Refining a minibinder against an HNH nuclease domain-containing protein

The surface that the minibinder covered on its target, an HNH nuclease domain-containing protein, ran from a pair of strands and the turn between them, across a helix, to the loop beyond. It mixed aromatic and aliphatic side chains with polar and charged ones.

Target sequence: MINKKKYVVDKDTGCWNFKGCKTKTGYGRIRVNGVHWMAHRYSLSCHLGRPIADGMVVMHLCDNPSCVNPEHLKEGTQKENIEDCISKGRATKATGKRDASKRDPSEERKAIVIRRYHKGWTATSIARYHKLSVAWVKRAIEEYLSD

Starting binder, 93 residues: MKKIIEKIEERLRKSENAEAAEEAVRKLRDPLEDRDFYRELERRMEEAKKAAESEEEANKKQIRILLQMLMDAGFSEDTVMWINMVFDEVLNQ

Computed backbone of the complex, before any changes:
């Protein structure tokens, strides 16, 4: 379980409001062993006793971004998260990326990226090491995983 | 450097959560077989050892370097966070 010293319980809502640093949008950031994590993902992972599954998001059932109460958190797909935002009328920007990408990943570069990915490399590290765009590398990995 | 990683792997394998420890060890083996990853890890570990005033401080710095490099190497944040939770449990005994 997330350390009780890291949050304050709101008796009215049952939310566990993270006390530390927060993002501009109100999501808590927890520092553990010198590395920062999203506090709500950390809390749910601790509660489940396992990693959050690859590609899943952690959704706030309470709509309180600072809440780290595992009972107020749900592991869901990106599709479920988008559908929840639409059903609540909060989908204000449907696109986070440009449609008119001029670059298709080269098959050779994709193979290199996927090989590194299988060896445990992040998109950022692959991009840095091979002098590639981080966005391009992330897309190559995402396309590989969707197959 | 290698000896510290090996000690951490050994301790993880003997921890209360054998399944979690086995997964952590398994996930560590793939990047350690990559020559480029291993060389850079070794370089950073040595720098941390030189900066540390004690073996305990060196171990903590080296764990943080390993976790960051795993994140940079493409492990999911949640997998690295889970490995970090195991390390944090071990270090705070």
């Amino acid at each position: 379980m997330i350390n009780k010293k890291k949050y304050v319980v709101d008796k009215d809502t049952g939310c566990w409001n993270f006390k530390g640093c927060k993002t501009k949008t109100g999501y808590g950031r927890i520092r553990v062993n010198g590395v920062h994590w999203m506090a709500h993902r950390y809390s749910l992972s601790c509660h489940l006793g396992r990693p959050i599954a690859d590609g899943m998001v952690v959704m706030h059932l309470c709509d309180n971004p600072s809440c780290v109460n595992p009972e107020h958190l749900k592991e869901g797909t990106q599709k479920e998260n988008i559908e929840d935002c639409i059903s609540k009328g909060r989908a204000t920007k449907a696109t986070g990326k440009r449609d008119a990408s001029k670059r298709d990943p080269s098959e050779e570069r994709k193979a290199i990226v996927i090989r590194r990915y299988h060896k445990g490399w992040t998109a950022t590290s692959i991009a840095r090491y091979h002098k590639l765009s981080v966005a391009w590398v992330k897309r190559a990995i995402e396309e590989y995983l969707s197959d | 450097m290698k000896k510290i990683i090996e000690k951490i792997e050994e301790r993880l394998r003997k921890s209360e959560n054998a399944e979690a420890a086995e997964e952590a060890v398994r996930k560590l083996r793939d990047p350690l077989e990559d020559r480029d990853f291993y060389r850079e890890l070794e370089r950073r570990m040595e720098e941390a050892k030189k900066a540390a005033e004690s073996e305990e401080e060196a171990n903590k710095k080296q764990i943080r370097i390993l976790l960051q490099m795993l994140m940079d190497a493409g492990f999911s944040e949640d997998t690295v966070m889970w490995i970090n939770m195991v390390f944090d449990e071990v270090l705070n005994q």

On the target, the strands carried Val32, Val35 and Trp37, the turn Asn33 and Gly34, the helix Arg41, Tyr42, Ser45 and Cys46, and the loop Gly49 through Ile52. All structures and outcomes here were computed, and none was measured. Each mutant was made from the best binder so far, the incumbent, and compared with it.

The first mutant changed the binder's Met81 to Ile, in helix 5. The starting design had no reliable placement on the target, so the methionine had no assignable partners. The mutant underperformed in silico. Its own placement was just as uncertain, leaving no contacts to explain the result.

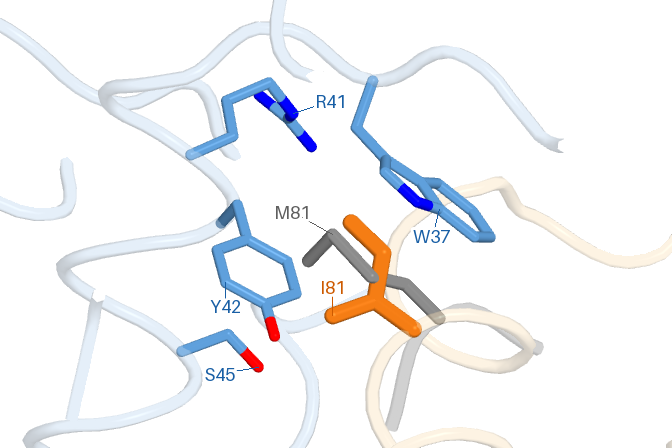
Met81 to Ile, with the old side chain in gray, the new one in orange, and target Trp37, Arg41, Tyr42 and Ser45 in blue. Only one of the repeated predictions is pictured each time, with dashes for its possible hydrogen bonds; the text goes by what most predictions agree on, which may be fewer bonds.

Next came Met71 to Val, in binder helix 4, where the original contacts were likewise unknown. The predicted effect was negative, and the starting design remained the incumbent. With the binder still unsettled on the target, no structural reason could be given.

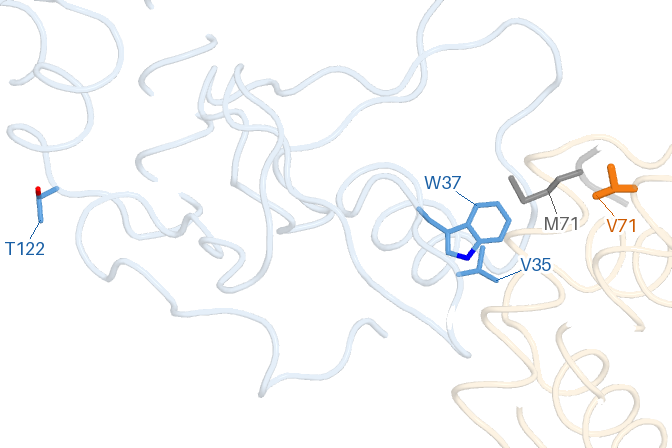
Met71 to Val, shown with target Val35, Trp37 and Thr122.

Three edits were then combined: Asp36 to Leu in helix 3, Ser76 to Leu in a loop, and Phe87 to Tyr in helix 5. None of the old residues had dependable contacts. The modelled interaction got weaker, and all three edits were dropped. No clear docking emerged, and their separate effects stayed unknown.

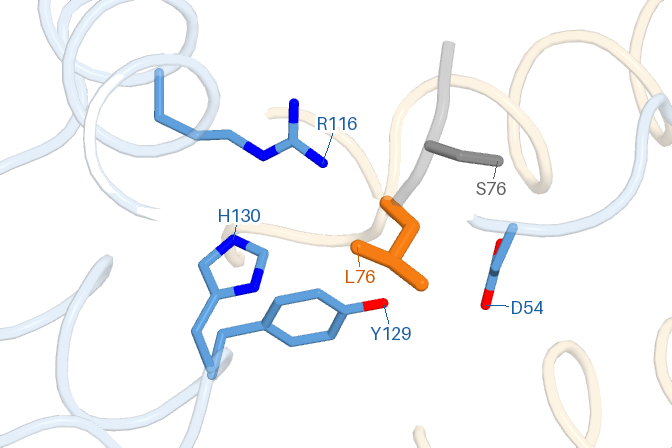
Ser76 to Leu, shown with target Asp54, Arg116, Tyr129 and His130.

Met85 to Ile altered another helix 5 residue whose partners were undefined. This edit was predicted to stabilize the complex, and the mutant became the incumbent. The binder now had a credible pose, with Ile85 resting against Tyr42, Ser45 and Cys46 of the target helix. Isoleucine is branched and less flexible than methionine, and it may have offered a better-defined shape to this patch.

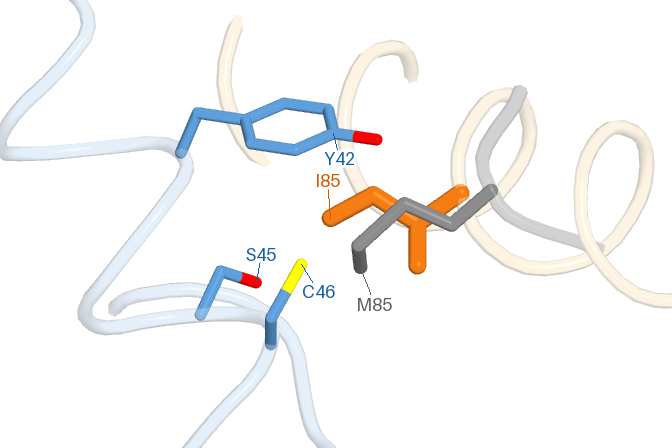
Met85 to Ile beside target Tyr42, Ser45 and Cys46.

Met81 to Ile was tried again on this background, where the methionine lay against target Trp37, Arg41 and Tyr42. The mutant was expected to be a weaker binder and was discarded. It could no longer be placed with confidence. A long, flexible methionine probably followed this aromatic surface better than the shorter isoleucine could.

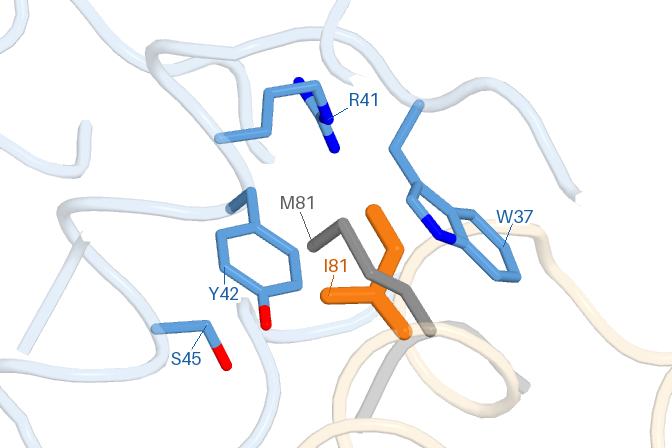
Met81 to Ile in the Ile85 background, with target Trp37, Arg41, Tyr42 and Ser45.

Ser15 to His replaced a binder loop residue that hydrogen-bonded to the backbone of target Gly49. The predicted effect was about neutral, so the incumbent stayed. His15 found no lasting partner, and the binder's Ala20 lost its contact with target Arg50, suggesting that these interactions contributed little.

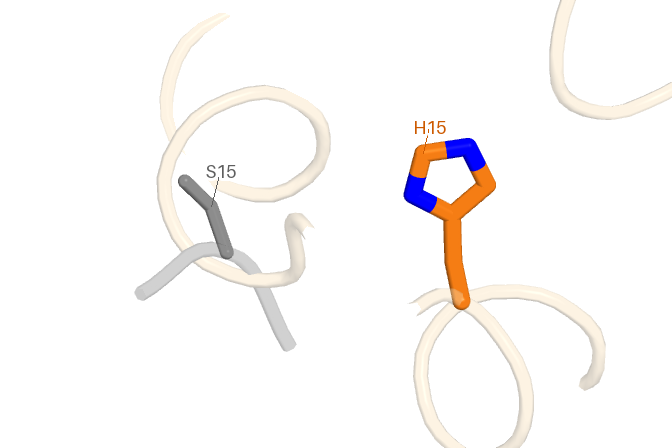
Ser15 to His, with the old binder overlaid on the new pose and no target residue near enough to draw.

Asn84 to Tyr changed a helix 5 residue that hydrogen-bonded to target Asn33 and the backbone of Val32 while leaning on Trp37. The modelled interaction became far weaker, and the edit was rejected. The binder again lacked a trustworthy pose. A small amide can donate and accept hydrogen bonds at close quarters, whereas the bulky ring probably could not fit against the target's strand and turn.

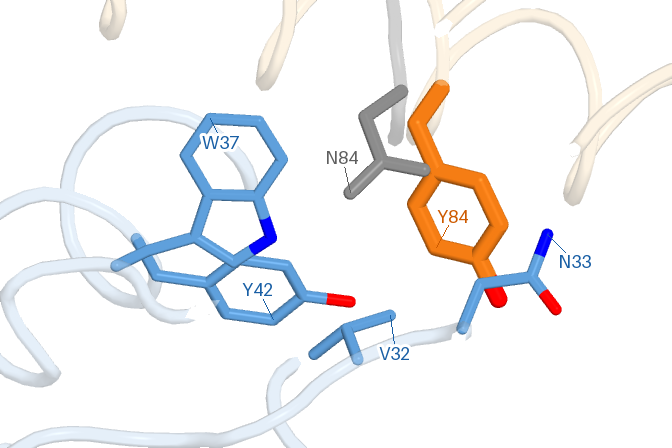
Asn84 to Tyr, shown with target Val32, Asn33, Trp37 and Tyr42.

Trp82 to Phe, also in helix 5, shrank the ring that covered Gly49, Arg50 and Pro51 in the target loop. The mutant outperformed the incumbent in silico and replaced it. Phe82 kept the same partners, and the binder's Asn84 gained packing against target Val32. The smaller ring may have let the helix settle better while still presenting a flat face to the loop.

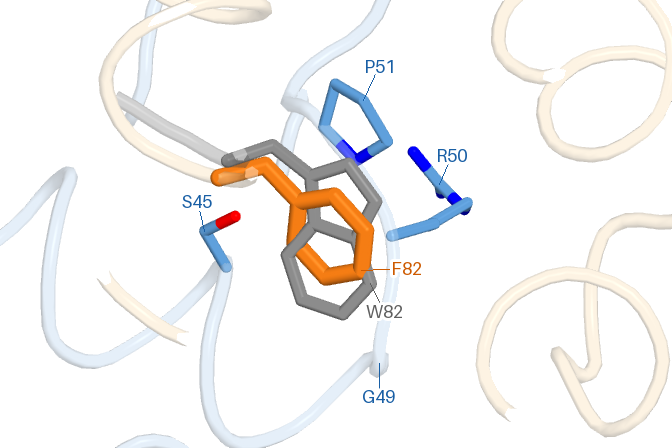
Trp82 to Phe beside target Ser45, Gly49, Arg50 and Pro51.

The following mutant combined Met69 to Leu, Phe82 to Trp and Asn84 to Ser. Met69, in helix 4, had no consistent target contact, Phe82 covered the target loop, and Asn84 engaged target Val32, Asn33 and Trp37. Together the edits were predicted to destabilize the complex, and none was kept. The pose shifted, bringing the binder's Leu67 against target Val35. Leu69 made no lasting contact and Trp82 still covered the loop, while Ser84 bonded to target Asn33 and touched Trp37 but lost Val32. That loss and the return of tryptophan were both plausible causes.

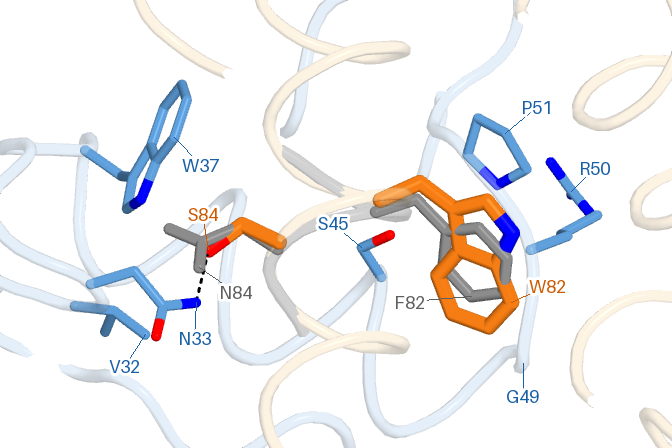
Phe82 to Trp and Asn84 to Ser, with target Val32, Asn33, Trp37 and Gly49 through Pro51.

Phe82 to Leu put an aliphatic side chain where the ring had met target Gly49, Arg50 and Pro51. The predicted effect was strongly negative, so phenylalanine stayed. Leu82 reached only Pro51, and the binder moved. Its Asp78 traded target Ile52 for Pro51, while its Arg64 and Leu67 met target Asn33 and Val35, respectively. Since both aromatic residues had spanned the loop, a broad, flat side chain seemed important here.

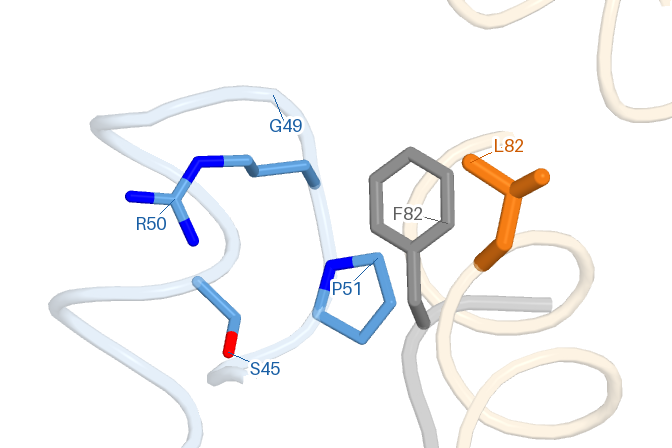
Phe82 to Leu beside target Ser45, Gly49, Arg50 and Pro51.

Glu16 to Gln and Asn17 to Ser, both in a binder loop, were tested with Ile85 to Leu. Glu16 had no regular partner, Asn17 touched target Arg50, and Ile85 sat on target Tyr42, Ser45 and Cys46. This combination underperformed in silico and was set aside. Neither new loop residue held a contact, while Leu85 kept the partners of isoleucine. Leucine's different branching or the lost Arg50 contact might have been responsible, but the two could not be separated.

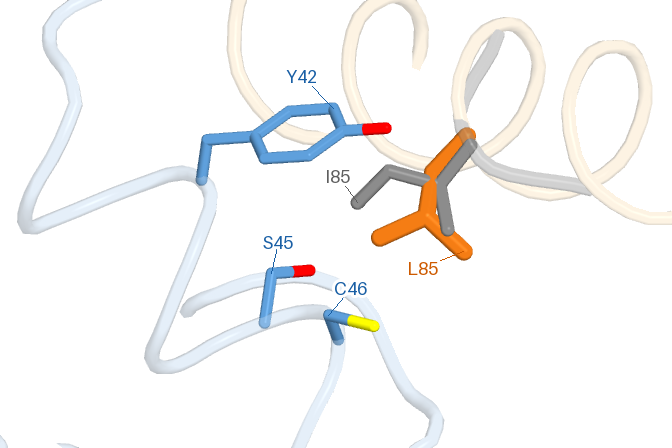
Ile85 to Leu beside target Tyr42, Ser45 and Cys46.

Another mutant joined Lys2 to Ser, Asp78 to Asn and Met81 to Ile. Lys2, in helix 1, had no stable target contact. In helix 5, Asp78 formed a salt bridge with target Arg41 and touched Ile52, and Met81 lay across target Trp37, Arg41 and Tyr42. The modelled interaction was essentially unchanged, and the incumbent was retained. Ser2 remained unengaged, and both helix 5 positions lost Arg41. However, Asn78 kept Ile52 and hydrogen-bonded to the backbone of target Ala53 and Met56, Ile81 kept its aromatic partners, and the binder's Met71 reached target Trp37. The new contacts may have offset the cost that Ile81 had shown alone.

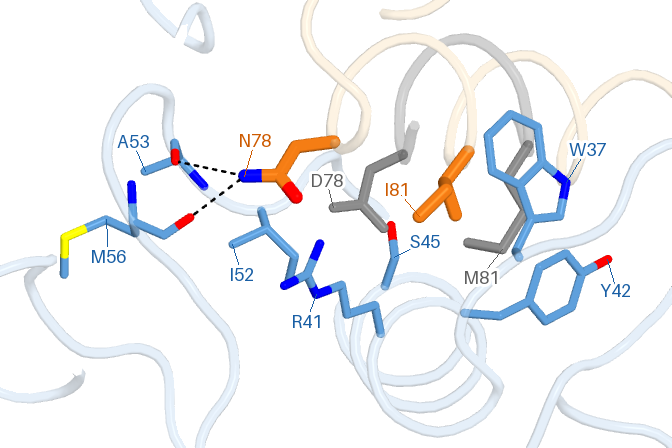
Met81 to Ile and Asp78 to Asn, with the old binder overlaid on the new pose, near target Trp37, Arg41, Tyr42, Ile52, Ala53 and Met56.

Leu67 to Phe enlarged a helix 4 residue that only grazed target Val35. A weaker binder was predicted, and leucine stayed. Phe67 did pack against Val35, but the binder's Arg64 lost its contact with target Gly34. The ring perhaps made room for itself at its neighbour's expense.

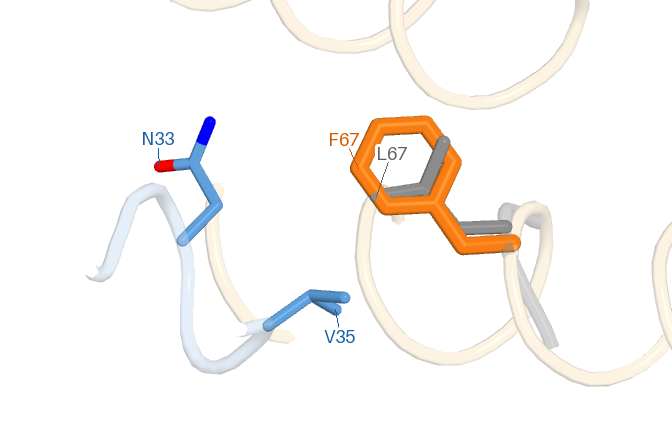
Leu67 to Phe near target Asn33 and Val35, with the old binder overlaid on the new pose.

Ile8 to Phe, in helix 1, came together with Ala58 to Ser and Lys60 to Arg, in helix 4. None of the original residues touched the target consistently. The mutant outperformed the incumbent in silico by a wide margin, and all three edits were carried forward. Arg60 hydrogen-bonded to target Asn33, while Phe8 and Ser58 made no persistent target contact. Arginine's long reach and hydrogen-bond donors offered one explanation, but effects within the binder's fold were also possible, and no edit was tested alone.

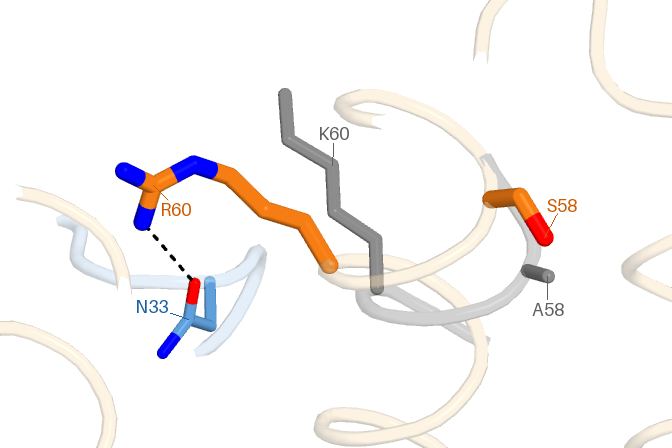
Lys60 to Arg and Ala58 to Ser, shown with target Asn33.

Asn17 to Phe, Arg64 to Ser and Asp88 to Leu followed. Asn17 now just brushed target Leu48 and Gly49. Arg64, in helix 4, rested on target Asn33 and Gly34, close to the like-charged Arg31, and Asp88, in helix 5, touched target Val32. The set was predicted to destabilize the complex greatly and was rejected. Phe17 lay against Gly49, Ser64 bonded to the Asn33 backbone, and Leu88 only skimmed target Val32, Asn33 and Tyr42. Lost packing around the target's turn may have outweighed any relief of charge repulsion, though no single edit could be blamed.

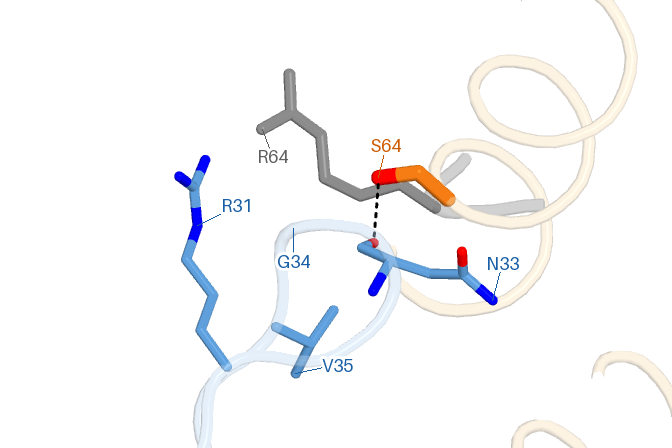
Arg64 to Ser beside target Arg31, Asn33, Gly34 and Val35.

Ile83 to Phe changed a helix 5 residue with no sustained target contact. The predicted effect was positive, and this mutant became the incumbent. Phe83 did not engage the target either, so the contacts did not explain the gain; better packing within the binder was one possibility.

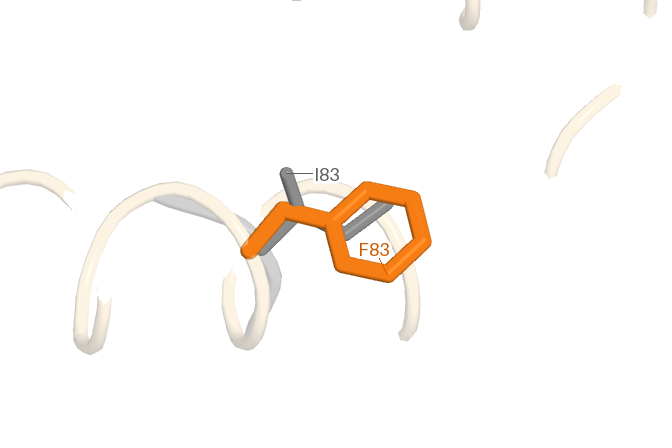
Ile83 to Phe, with no target residue close enough to be shown.

That mutant was the best overall and was expected to be a far stronger binder than the start, with a confidently modelled interface. It carried Ile8 to Phe, Ala58 to Ser, Lys60 to Arg, Trp82 to Phe, Ile83 to Phe and Met85 to Ile.

Final binder: MKKIIEKFEERLRKSENAEAAEEAVRKLRDPLEDRDFYRELERRMEEAKKAAESEEESNRKQIRILLQMLMDAGFSEDTVMFFNIVFDEVLNQ

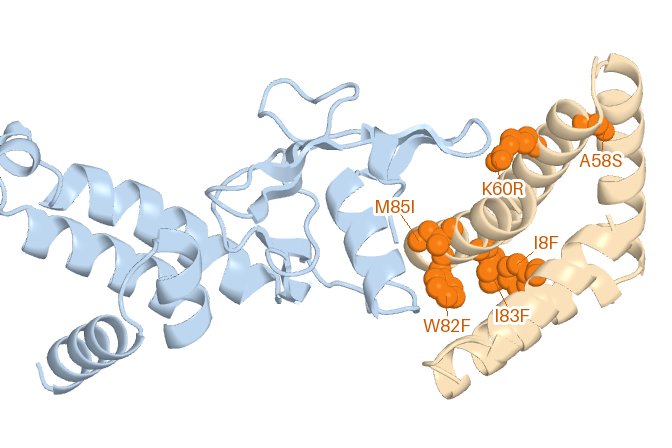
The whole final complex, with the target in pale blue, the binder in pale orange, and side chains that differ from the start as orange spheres.

The predictions favored a binder whose helix 5 carried the interface: a flexible methionine at 81 across target Trp37, Arg41 and Tyr42, phenylalanine at 82 over the target's Gly49 to Pro51 loop, a compact, hydrogen-bonding asparagine at 84 beside target Val32 and Asn33, and a branched isoleucine at 85 on the target helix. The binder's Asp78 paired with target Arg41, although that salt bridge appeared replaceable, and its Val80 and Asp88 rested on target Trp37 and Val32, respectively. Helix 4 supported the target's turn through Arg60, Ile63 and Arg64.

They disfavored tyrosine at binder position 84 and leucine at 82 strongly, as well as the combined replacement of Asn17, Arg64 and Asp88. Tryptophan at 82, phenylalanine at 67 and isoleucine alone at 81 also fared worse. Across this surface, the predictions favored side chains that matched the local shape, and added bulk did not substitute for that fit.